# Designing a minibinder against an ArsR family protein

The target is a regulatory ArsR family protein from Thermomonospora umbrina, or possibly one domain of it.

Target sequence: MRELDVRLLEGEELSNQERARRLVPKLKALADEHRVVLALLLAERPRTVKELQEATGLSQTLISHHLKPLREQALVKVMPRGRSNVYALCCEEFGTPVRWLASLAALTPEGAQACCLSEDEEVGPDV

The starting binder is a 76-residue minibinder: QPPIDWENYDNETWLQLEDYPDDLFELVLPKDEEVYNELESIFDELLDAAEDGDVATMRRLYEEGVALVEEFKANQ

The predicted pose of the binder on its target:
Amino acid sequence: MRELDVRLLEGEELSNQERARRLVPKLKALADEHRVVLALLLAERPRTVKELQEATGLSQTLISHHLKPLREQALVKVMPRGRSNVYALCCEEFGTPVRWLASLAALTPEGAQACCLSEDEEVGPDV
Amino acid sequence: QPPIDWENYDNETWLQLEDYPDDLFELVLPKDEEVYNELESIFDELLDAAEDGDVATMRRLYEEGVALVEEFKANQ
């Protein structure tokens, strides 16, 4: 019981260095135009390599090559279906780094204050 | 390192073939587009055979692709 609680707290109390260490490999896996397009298509629904080829015009070989880094980073998963493989976006593993990046873009009041402070802006009212 | 068990082929055996495209992109594409295109066509046909469950065709195409990659490596 305590070890499970510690695991949850450790996940929520990661240092910025540890968050970056976990985030960067996933960002590197997504840092390719083909891989982002594939991820967007998989966000709509699970698809086979052939269905991804039909949607992108890329060869099945190129698609398989790009799916591998996404799967290695747990951003997609493969599910056998008969003799075909179906790929799907792994929402939990994809969502964590996206939410971290989105928190940068949708800044907290403290982050917005630091980023958007202007030398030209007057002292704000008390609040 | 283990050879592919073509006699007991299933979808998990297919996952072992995943490293084949890496050889195409890491070793061949930067050096020889014509050989790359030939290997790409072989792998595309292999994927079609896998969807049809045609393991004999998959085996033949995989062995052809491996032989081309090994020949390419020997000429570097």
């Amino acid at each position: 019981m305590r070890e499970l609680d510690v695991r949850l707290l450790e996940g929520e109390e990661l240092s910025n260095q540890e968050r970056a260490r976990r985030l960067v490999p996933k960002l590197k896996a997504l840092a390719d135009e083909h891989r982002v397009v594939l991820a967007l298509l998989l966000a709509e629904r699970p698809r086979t390599v052939k269905e991804l080829q039909e949607a992108t015009g890329l060869s099945q070989t190129l698609i398989s090559h790009h799916l591998k880094p996404l799967r290695e980073q747990a951003l997609v998963k493969v599910m056998p279906r008969g003799r075909s493989n179906v790929y799907a976006l792994c929402c939990e593993e994809f969502g964590t780094p996206v939410r971290w990046l989105a928190s940068l873009a949708a800044l907290t009041p403290e982050g917005a204050q630091a980023c958007c402070l202007s030398e030209d802006e007057e002292v704000g009212p008390d609040v | 390192q283990p050879p592919i068990d073509w006699e007991n082929y299933d979808n998990e055996t297919w996952l072992q073939l995943e490293d084949y495209p890496d050889d195409l992109f890491e070793l061949v594409l930067p050096k020889d587009e014509e050989v790359y295109n030939e290997l790409e066509s072989i792998f595309d046909e292999l994927l079609d055979a896998a969807e049809d469950g045609d393991v004999a065709t998959m085996r033949r195409l995989y062995e052809e692709g491996v032989a081309l990659v090994e020949e390419f490596k020997a000429n570097q």

The site centers on the target helix running through Gln60, Thr61, Ser64, His65, Lys68 and Arg71. Beside it lie Lys50, on another helix, and strands bearing Val78, Asn85 and Tyr87. The binder approaches with its first two helices.

All structures and outcomes here come from computation, and none from experiment. Each mutant is made from, and compared with, the reference: the best design so far.

## 1. N11K

Problem: Is the N11K mutant's predicted binding stronger or weaker?

Solution: Weaker. The binder's Asn11, in helix 1, only grazes the target's Asn85. With lysine there, the complex cannot be modelled reliably, so contacts offer no explanation. The starting design remains the reference.

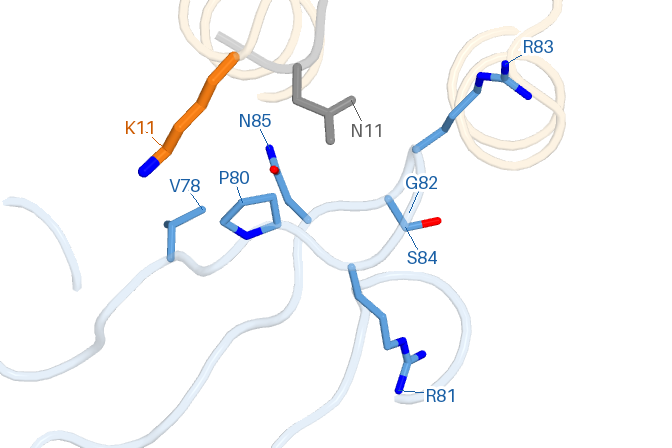
N11K near the target's Pro80, Arg83 and Asn85, with the old side chain gray, the new one orange and target residues blue. Only one of the repeated predictions is pictured each time, with dashes for its possible hydrogen bonds; a bond that most other predictions lack is treated as absent in the text.

## 2. E18Q + L29K

Problem: Does E18Q + L29K hurt predicted binding?

Solution: No, it helps. In binder helix 1, Glu18 forms a salt bridge with the target's Arg71, whereas neutral Gln18 hydrogen-bonds to the target's Ser64. Position 29 has no lasting contact as leucine or lysine. The new hydrogen bond may contribute, but neither swap is tested alone. Both enter the reference.

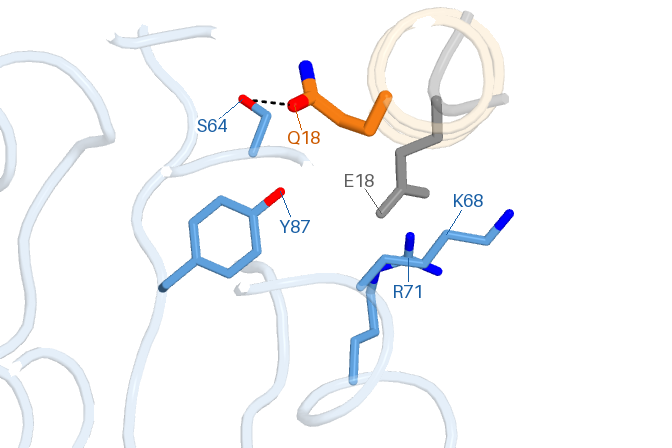
E18Q with the target's Ser64, Lys68, Arg71 and Tyr87.

## 3. F25V

Problem: Going by the prediction, is F25V one to keep, cut or shrug at?

Solution: Keep; predicted binding improves. Phe25, in binder helix 1, rests against the target's Thr61, Leu62 and His65, and valine retains the latter two. The binder's Trp14 also gains contact with Val78, and its Glu26 with His65. A smaller hydrophobic group may let the helix settle more comfortably. F25V joins the reference.

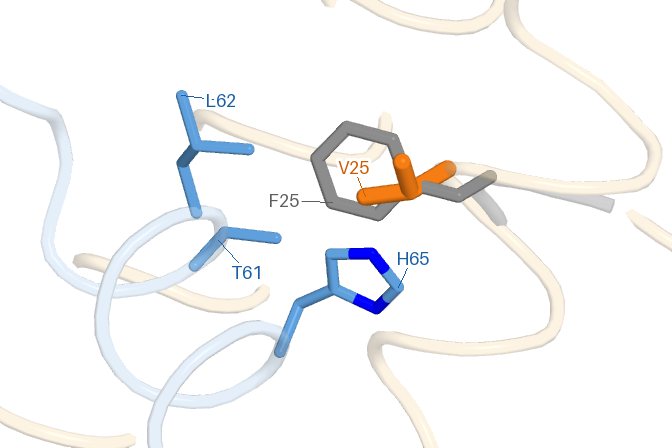
F25V with the target's Thr61, Leu62 and His65.

## 4. D44K

Problem: Is the D44K mutant predicted to bind worse than the reference?

Solution: Yes, worse. Asp44, in binder helix 2, hydrogen-bonds to the target backbone at Gln60 and Thr61 and to the Thr61 side chain. Lysine merely brushes Gln60. The first turn of a helix exposes backbone NH groups that suit a carboxylate, and lysine cannot accept their hydrogen bonds, which probably explains the loss. Asp44 stays.

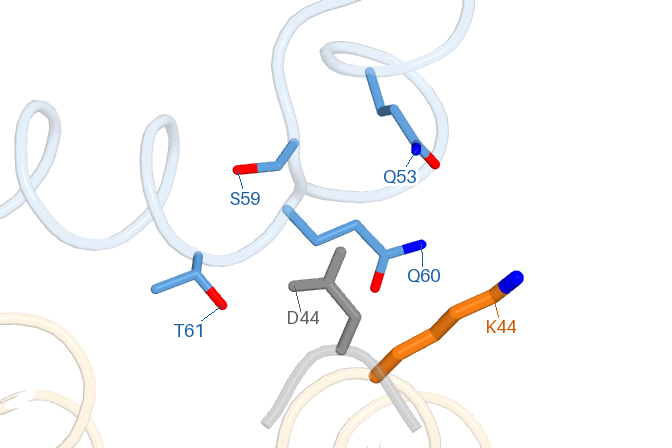
D44K with the target's Gln53, Ser59, Gln60 and Thr61.

## 5. E7N + D10I

Problem: Does E7N + D10I make modelled binding stronger or weaker?

Solution: Much weaker. Neither binder loop position holds onto the target, before or after. Yet helix 1 loses its Trp14 contact with the target's Val78, Leu15 with Arg71, and Gln18 with Ser64. The effect seems indirect, and this mutant alone cannot say which swap is responsible. Both are dropped.

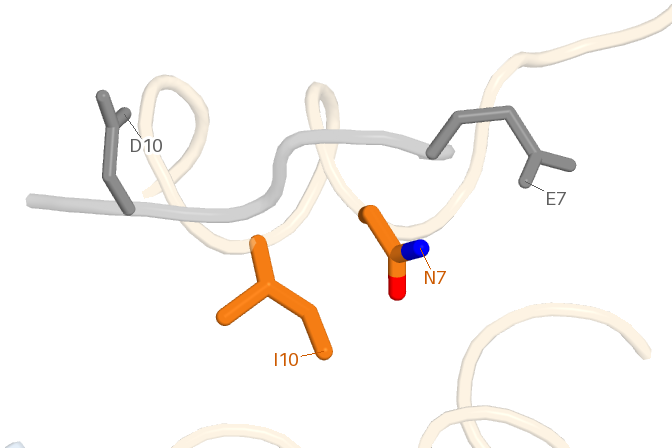
E7N + D10I, with the old binder laid onto the new pose and no target residue close enough to draw.

## 6. F43Q

Problem: Before F43Q goes on an order sheet, is it expected to hurt binding?

Solution: Yes, predicted binding suffers. Both side chains at this binder helix 2 position lie against the target's Thr61. The binder's Gln18 gains a hydrogen bond to Tyr87, but Trp14 loses Val78 and Tyr87, and Pro21 loses His65. The aromatic ring may support the arrangement better than a flexible polar group. Phe43 stays.

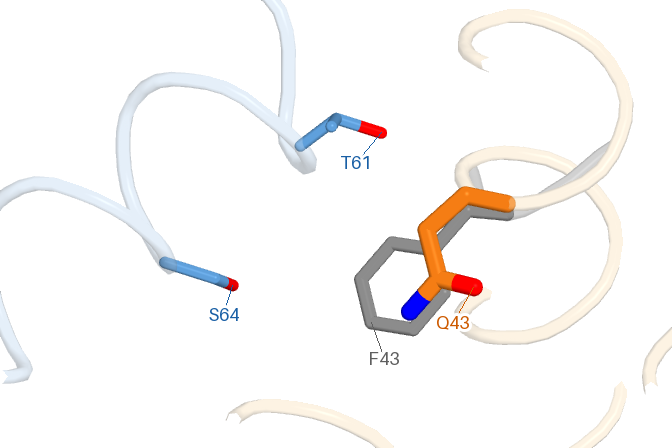
F43Q with the target's Thr61 and Ser64.

## 7. D10I

Problem: What is the call on D10I: keep, cut or indifferent?

Solution: Cut; predicted binding worsens sharply. Unlike Asp10, isoleucine in this binder loop reaches the target's Arg83, but Trp14 parts from Val78 and Tyr87, and Leu15 from Arg71. Aspartate often caps the start of a helix, so Asp10 may help position helix 1. This swap alone could account for the result of mutant 5.

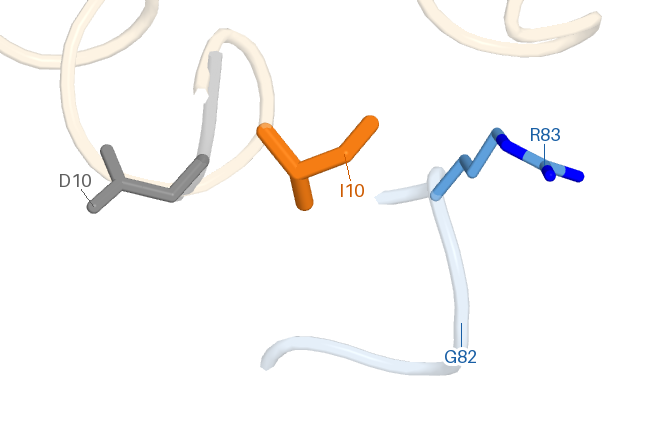
D10I with the target's Gly82 and Arg83, the old binder laid onto the new pose.

## 8. D48Y

Problem: Does the D48Y mutant fall below the reference in predicted binding?

Solution: Yes, far below. Asp48, in binder helix 2, makes a salt bridge with the target's Lys50 and a hydrogen bond to Gln60. Tyrosine still bonds to Gln60 and leans against it, but gives up the charge pair, while the binder's Trp14 loses Val78 and Tyr87. Lys50 appears to favor an acidic partner, so Asp48 stays.

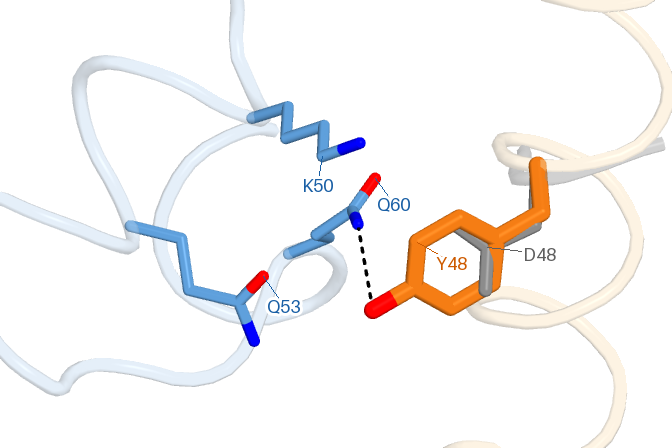
D48Y with the target's Lys50, Gln53 and Gln60.

## 9. N11D

Problem: Pick the word for the N11D mutant's predicted binding: stronger or weaker?

Solution: Weaker, by a wide margin. The binder's Asn11 lightly touches the target's Pro80 and Asn85, while aspartate sits against Pro80 alone. That small shift hardly explains the drop. Since lysine also fares worse, the position may prefer a neutral side chain. Asn11 stays.

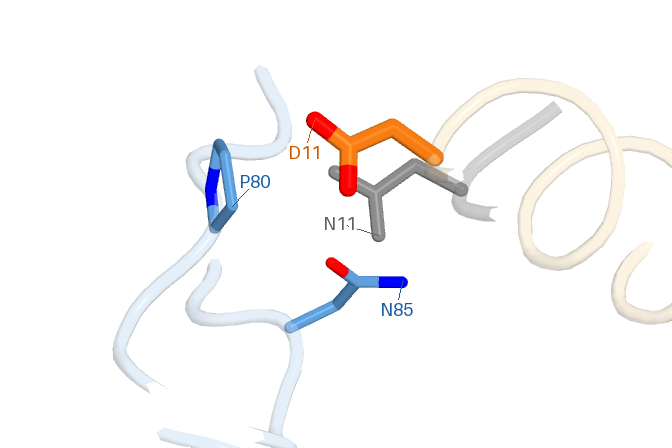
N11D with the target's Pro80 and Asn85.

## 10. D22N

Problem: Does D22N harm computed binding to the target?

Solution: Yes, it does. Asp22, in binder helix 1, hydrogen-bonds to the target's His65 and forms a salt bridge with Lys68. Asparagine keeps the hydrogen bond and still lies against Lys68, without the charge pairing. The binder's Trp14 also loses Val78. Which difference matters is unclear from this mutant, and the reference stands.

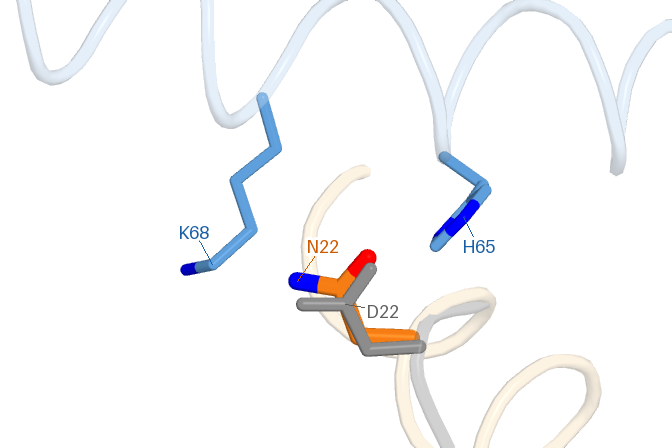
D22N with the target's His65 and Lys68.

## 11. L47F

Problem: Should L47F be kept, cut or treated with indifference?

Solution: Cut; predicted binding worsens. Leu47, in binder helix 2, nestles against the target's Gln60, and phenylalanine extends to Ser64 as well. Meanwhile the binder's Phe43 loses Thr61, Val25 loses Leu62, and Trp14 loses Tyr87. The larger ring may prop the surfaces apart.

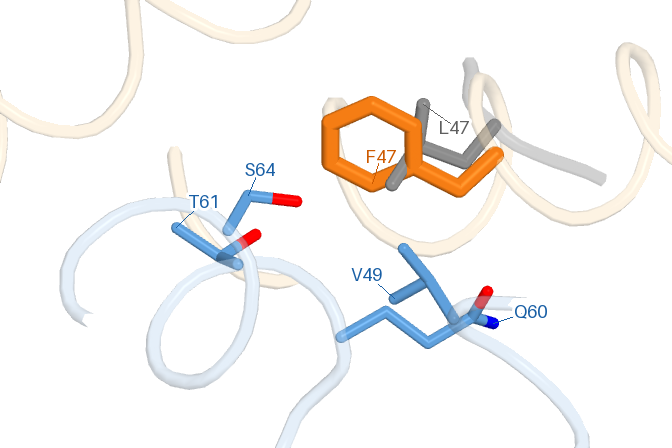
L47F with the target's Val49, Gln60, Thr61 and Ser64.

## 12. D19E

Problem: Is the D19E mutant a poorer predicted binder than the reference?

Solution: No, they are comparable. Either acid at this binder helix 1 position forms a salt bridge with the target's Lys68. The longer glutamate also approaches the target's like-charged Glu72, with no evident net cost. Without a gain, Asp19 stays.

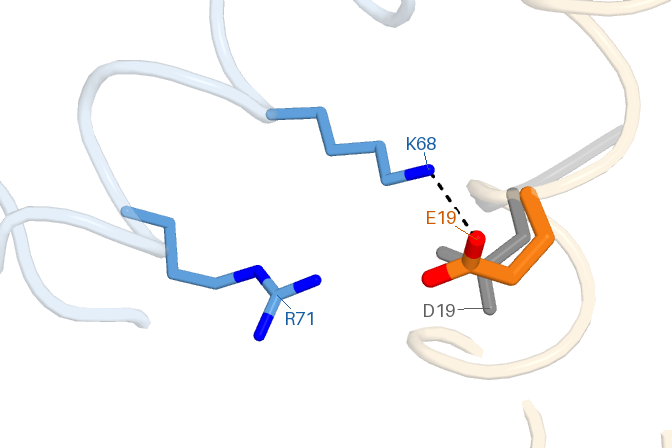
D19E with the target's Lys68 and Arg71.

## 13. D10I + F72W

Problem: Is binding predicted to be stronger or weaker with D10I + F72W?

Solution: Far weaker. In the reference, neither the binder's loop residue Asp10 nor its helix 3 residue Phe72 engages the target, and the mutant yields no trustworthy binding arrangement. D10I is already very damaging alone, so the effect of F72W remains unknown. Neither is kept.

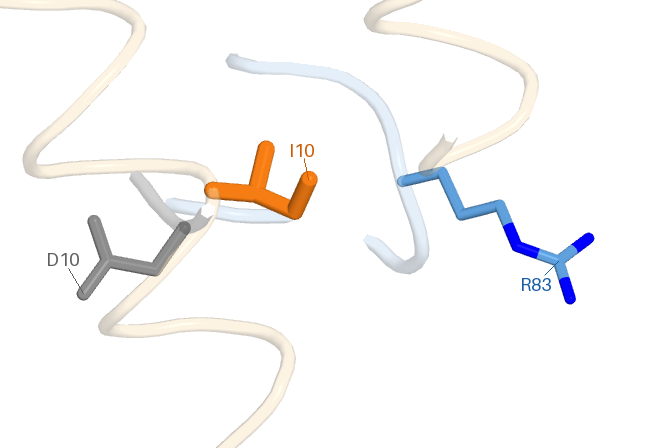
The D10I swap with the target's Arg83.

## 14. P21A

Problem: Would ordering P21A mean accepting a loss in predicted binding?

Solution: Yes, a large one. Pro21, in binder helix 1, fits against the target's Thr61 and His65, while alanine makes no persistent contact. Other contacts rearrange: the binder's Val25 leaves Leu62, and Trp14 trades its packing with Val78 and Tyr87 for a hydrogen bond to Tyr87. Proline's ring probably supplies both a snug fit and a particular helix shape. Pro21 stays.

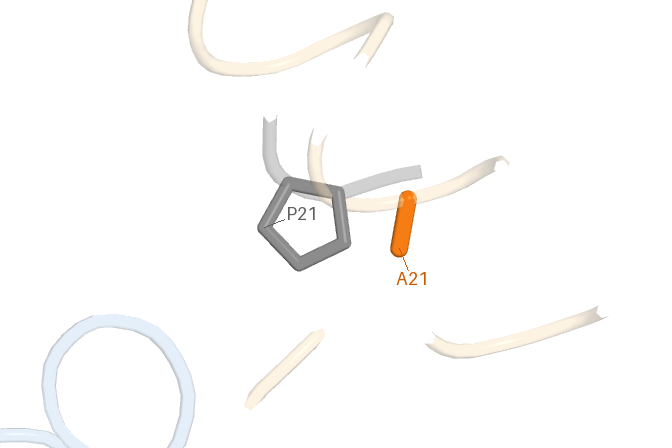
P21A, with the old binder laid onto the new pose and no target residue near enough to draw.

## 15. E7N + W14E

Problem: Keep, cut or indifferent: where does E7N + W14E belong?

Solution: Cut; predicted binding declines. Binder position 7 stays clear of the target. In helix 1, Trp14 covers the target's Val78, Asn85 and Tyr87, whereas Glu14 touches Ser84 and hydrogen-bonds to Asn85. The binder's Asn11 gains hydrogen bonds to Arg83 and Asn85, but Gln18 loses its bond to Ser64. The interface changes cluster around position 14, though the pair does not isolate that swap.

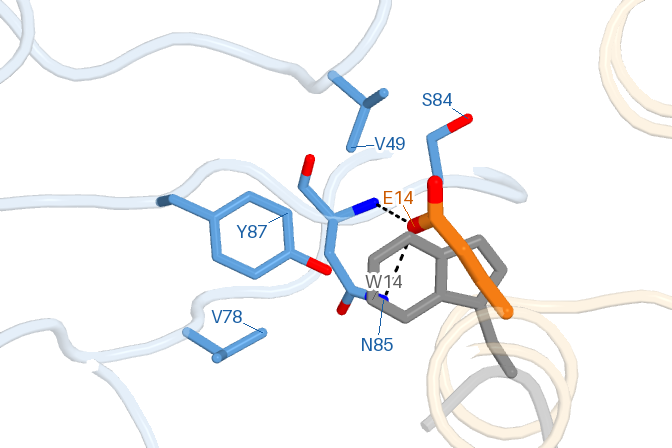
The W14E swap with the target's Val49, Val78, Ser84, Asn85 and Tyr87.

## 16. W14N

Problem: Is the W14N mutant expected to bind less well than the reference?

Solution: No, about equally. Asparagine gives up tryptophan's contacts with the target's Val78 and Tyr87, instead touching Ser84 and hydrogen-bonding to Asn85. The binder's Asn11 also bonds to Asn85, and its Tyr9 meets Arg83. These gains apparently offset the lost packing, so the aromatic ring is not essential. Trp14 nevertheless stays, as nothing improves.

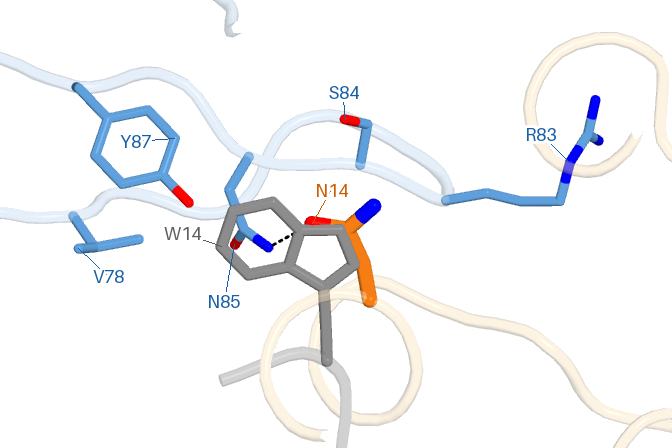
W14N with the target's Val78, Arg83, Ser84, Asn85 and Tyr87.

## 17. D22S

Problem: Stronger or weaker: which describes the D22S mutant's modelled binding?

Solution: Stronger. Serine keeps the binder's hydrogen bond to the target's His65 but lets go of Lys68 entirely, and the binder's Val25 loses Leu62. Asparagine also lacks the salt bridge yet fares worse, so charge cannot explain both results. Serine's smaller size may suit the space beside His65. D22S joins the reference.

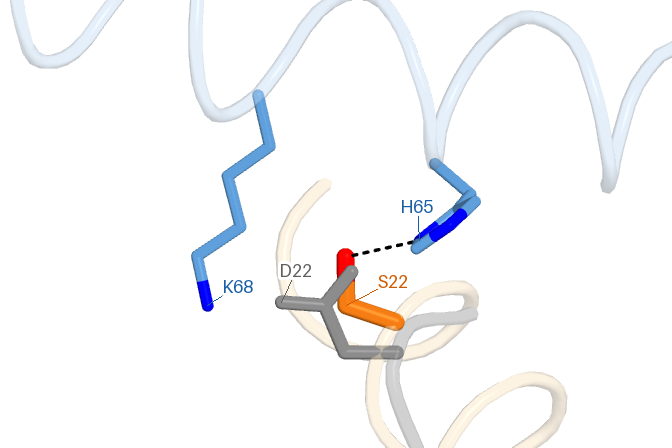
D22S with the target's His65 and Lys68.

## 18. E7N

Problem: Does E7N hurt the binding prediction?

Solution: No, it is essentially neutral. This binder loop position stays off the target as either residue. Although the reference has since changed, the result suggests that D10I and W14E drive the losses in mutants 5 and 15. Glu7 stays.

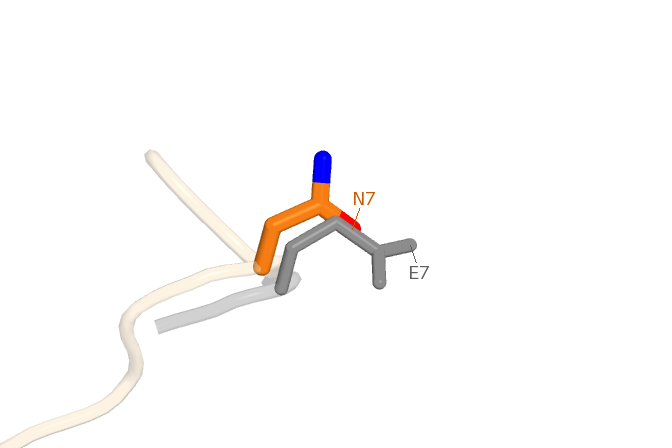
E7N, with no target residue close enough to draw.

## What this target wants from a binder

The best design is mutant 17, carrying E18Q + D22S + F25V + L29K. Its predicted binding is far better than the starting design's, and its interface is modelled with confidence.

Final sequence: QPPIDWENYDNETWLQLQDYPSDLVELVKPKDEEVYNELESIFDELLDAAEDGDVATMRRLYEEGVALVEEFKANQ

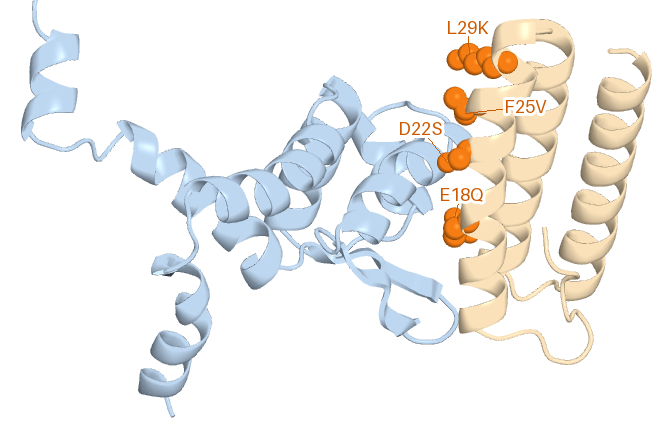
The final complex, with the target pale blue, the binder pale orange and the side chains that differ from the start as orange spheres.

On binder helix 2, the predictions favor short acids: Asp44 to hydrogen-bond with the target's Gln60 and Thr61, and Asp48 to pair with Lys50. They favor hydrophobic Phe43 against Thr61 and medium-sized Leu47 against Gln60. Glu40 also bonds to Ser59 and Thr61, though it is never varied.

On helix 1, they favor compact side chains around the target's His65: Pro21, Ser22 and Val25. Gln18 bonds to Ser64, but its benefit is not separated from that of L29K. Position 19 takes either acid and, in the final design, reaches Lys68 and Arg71. Position 14 can meet the target's strands through tryptophan packing or asparagine hydrogen bonding.

The predictions disfavor a charge at binder position 11, alanine at 21, asparagine at 22, glutamine at 43, lysine at 44, aromatic rings at 47 or 48, and probably glutamate at 14. They also strongly favor Asp10 over isoleucine, even though Asp10 makes no lasting contact with the target.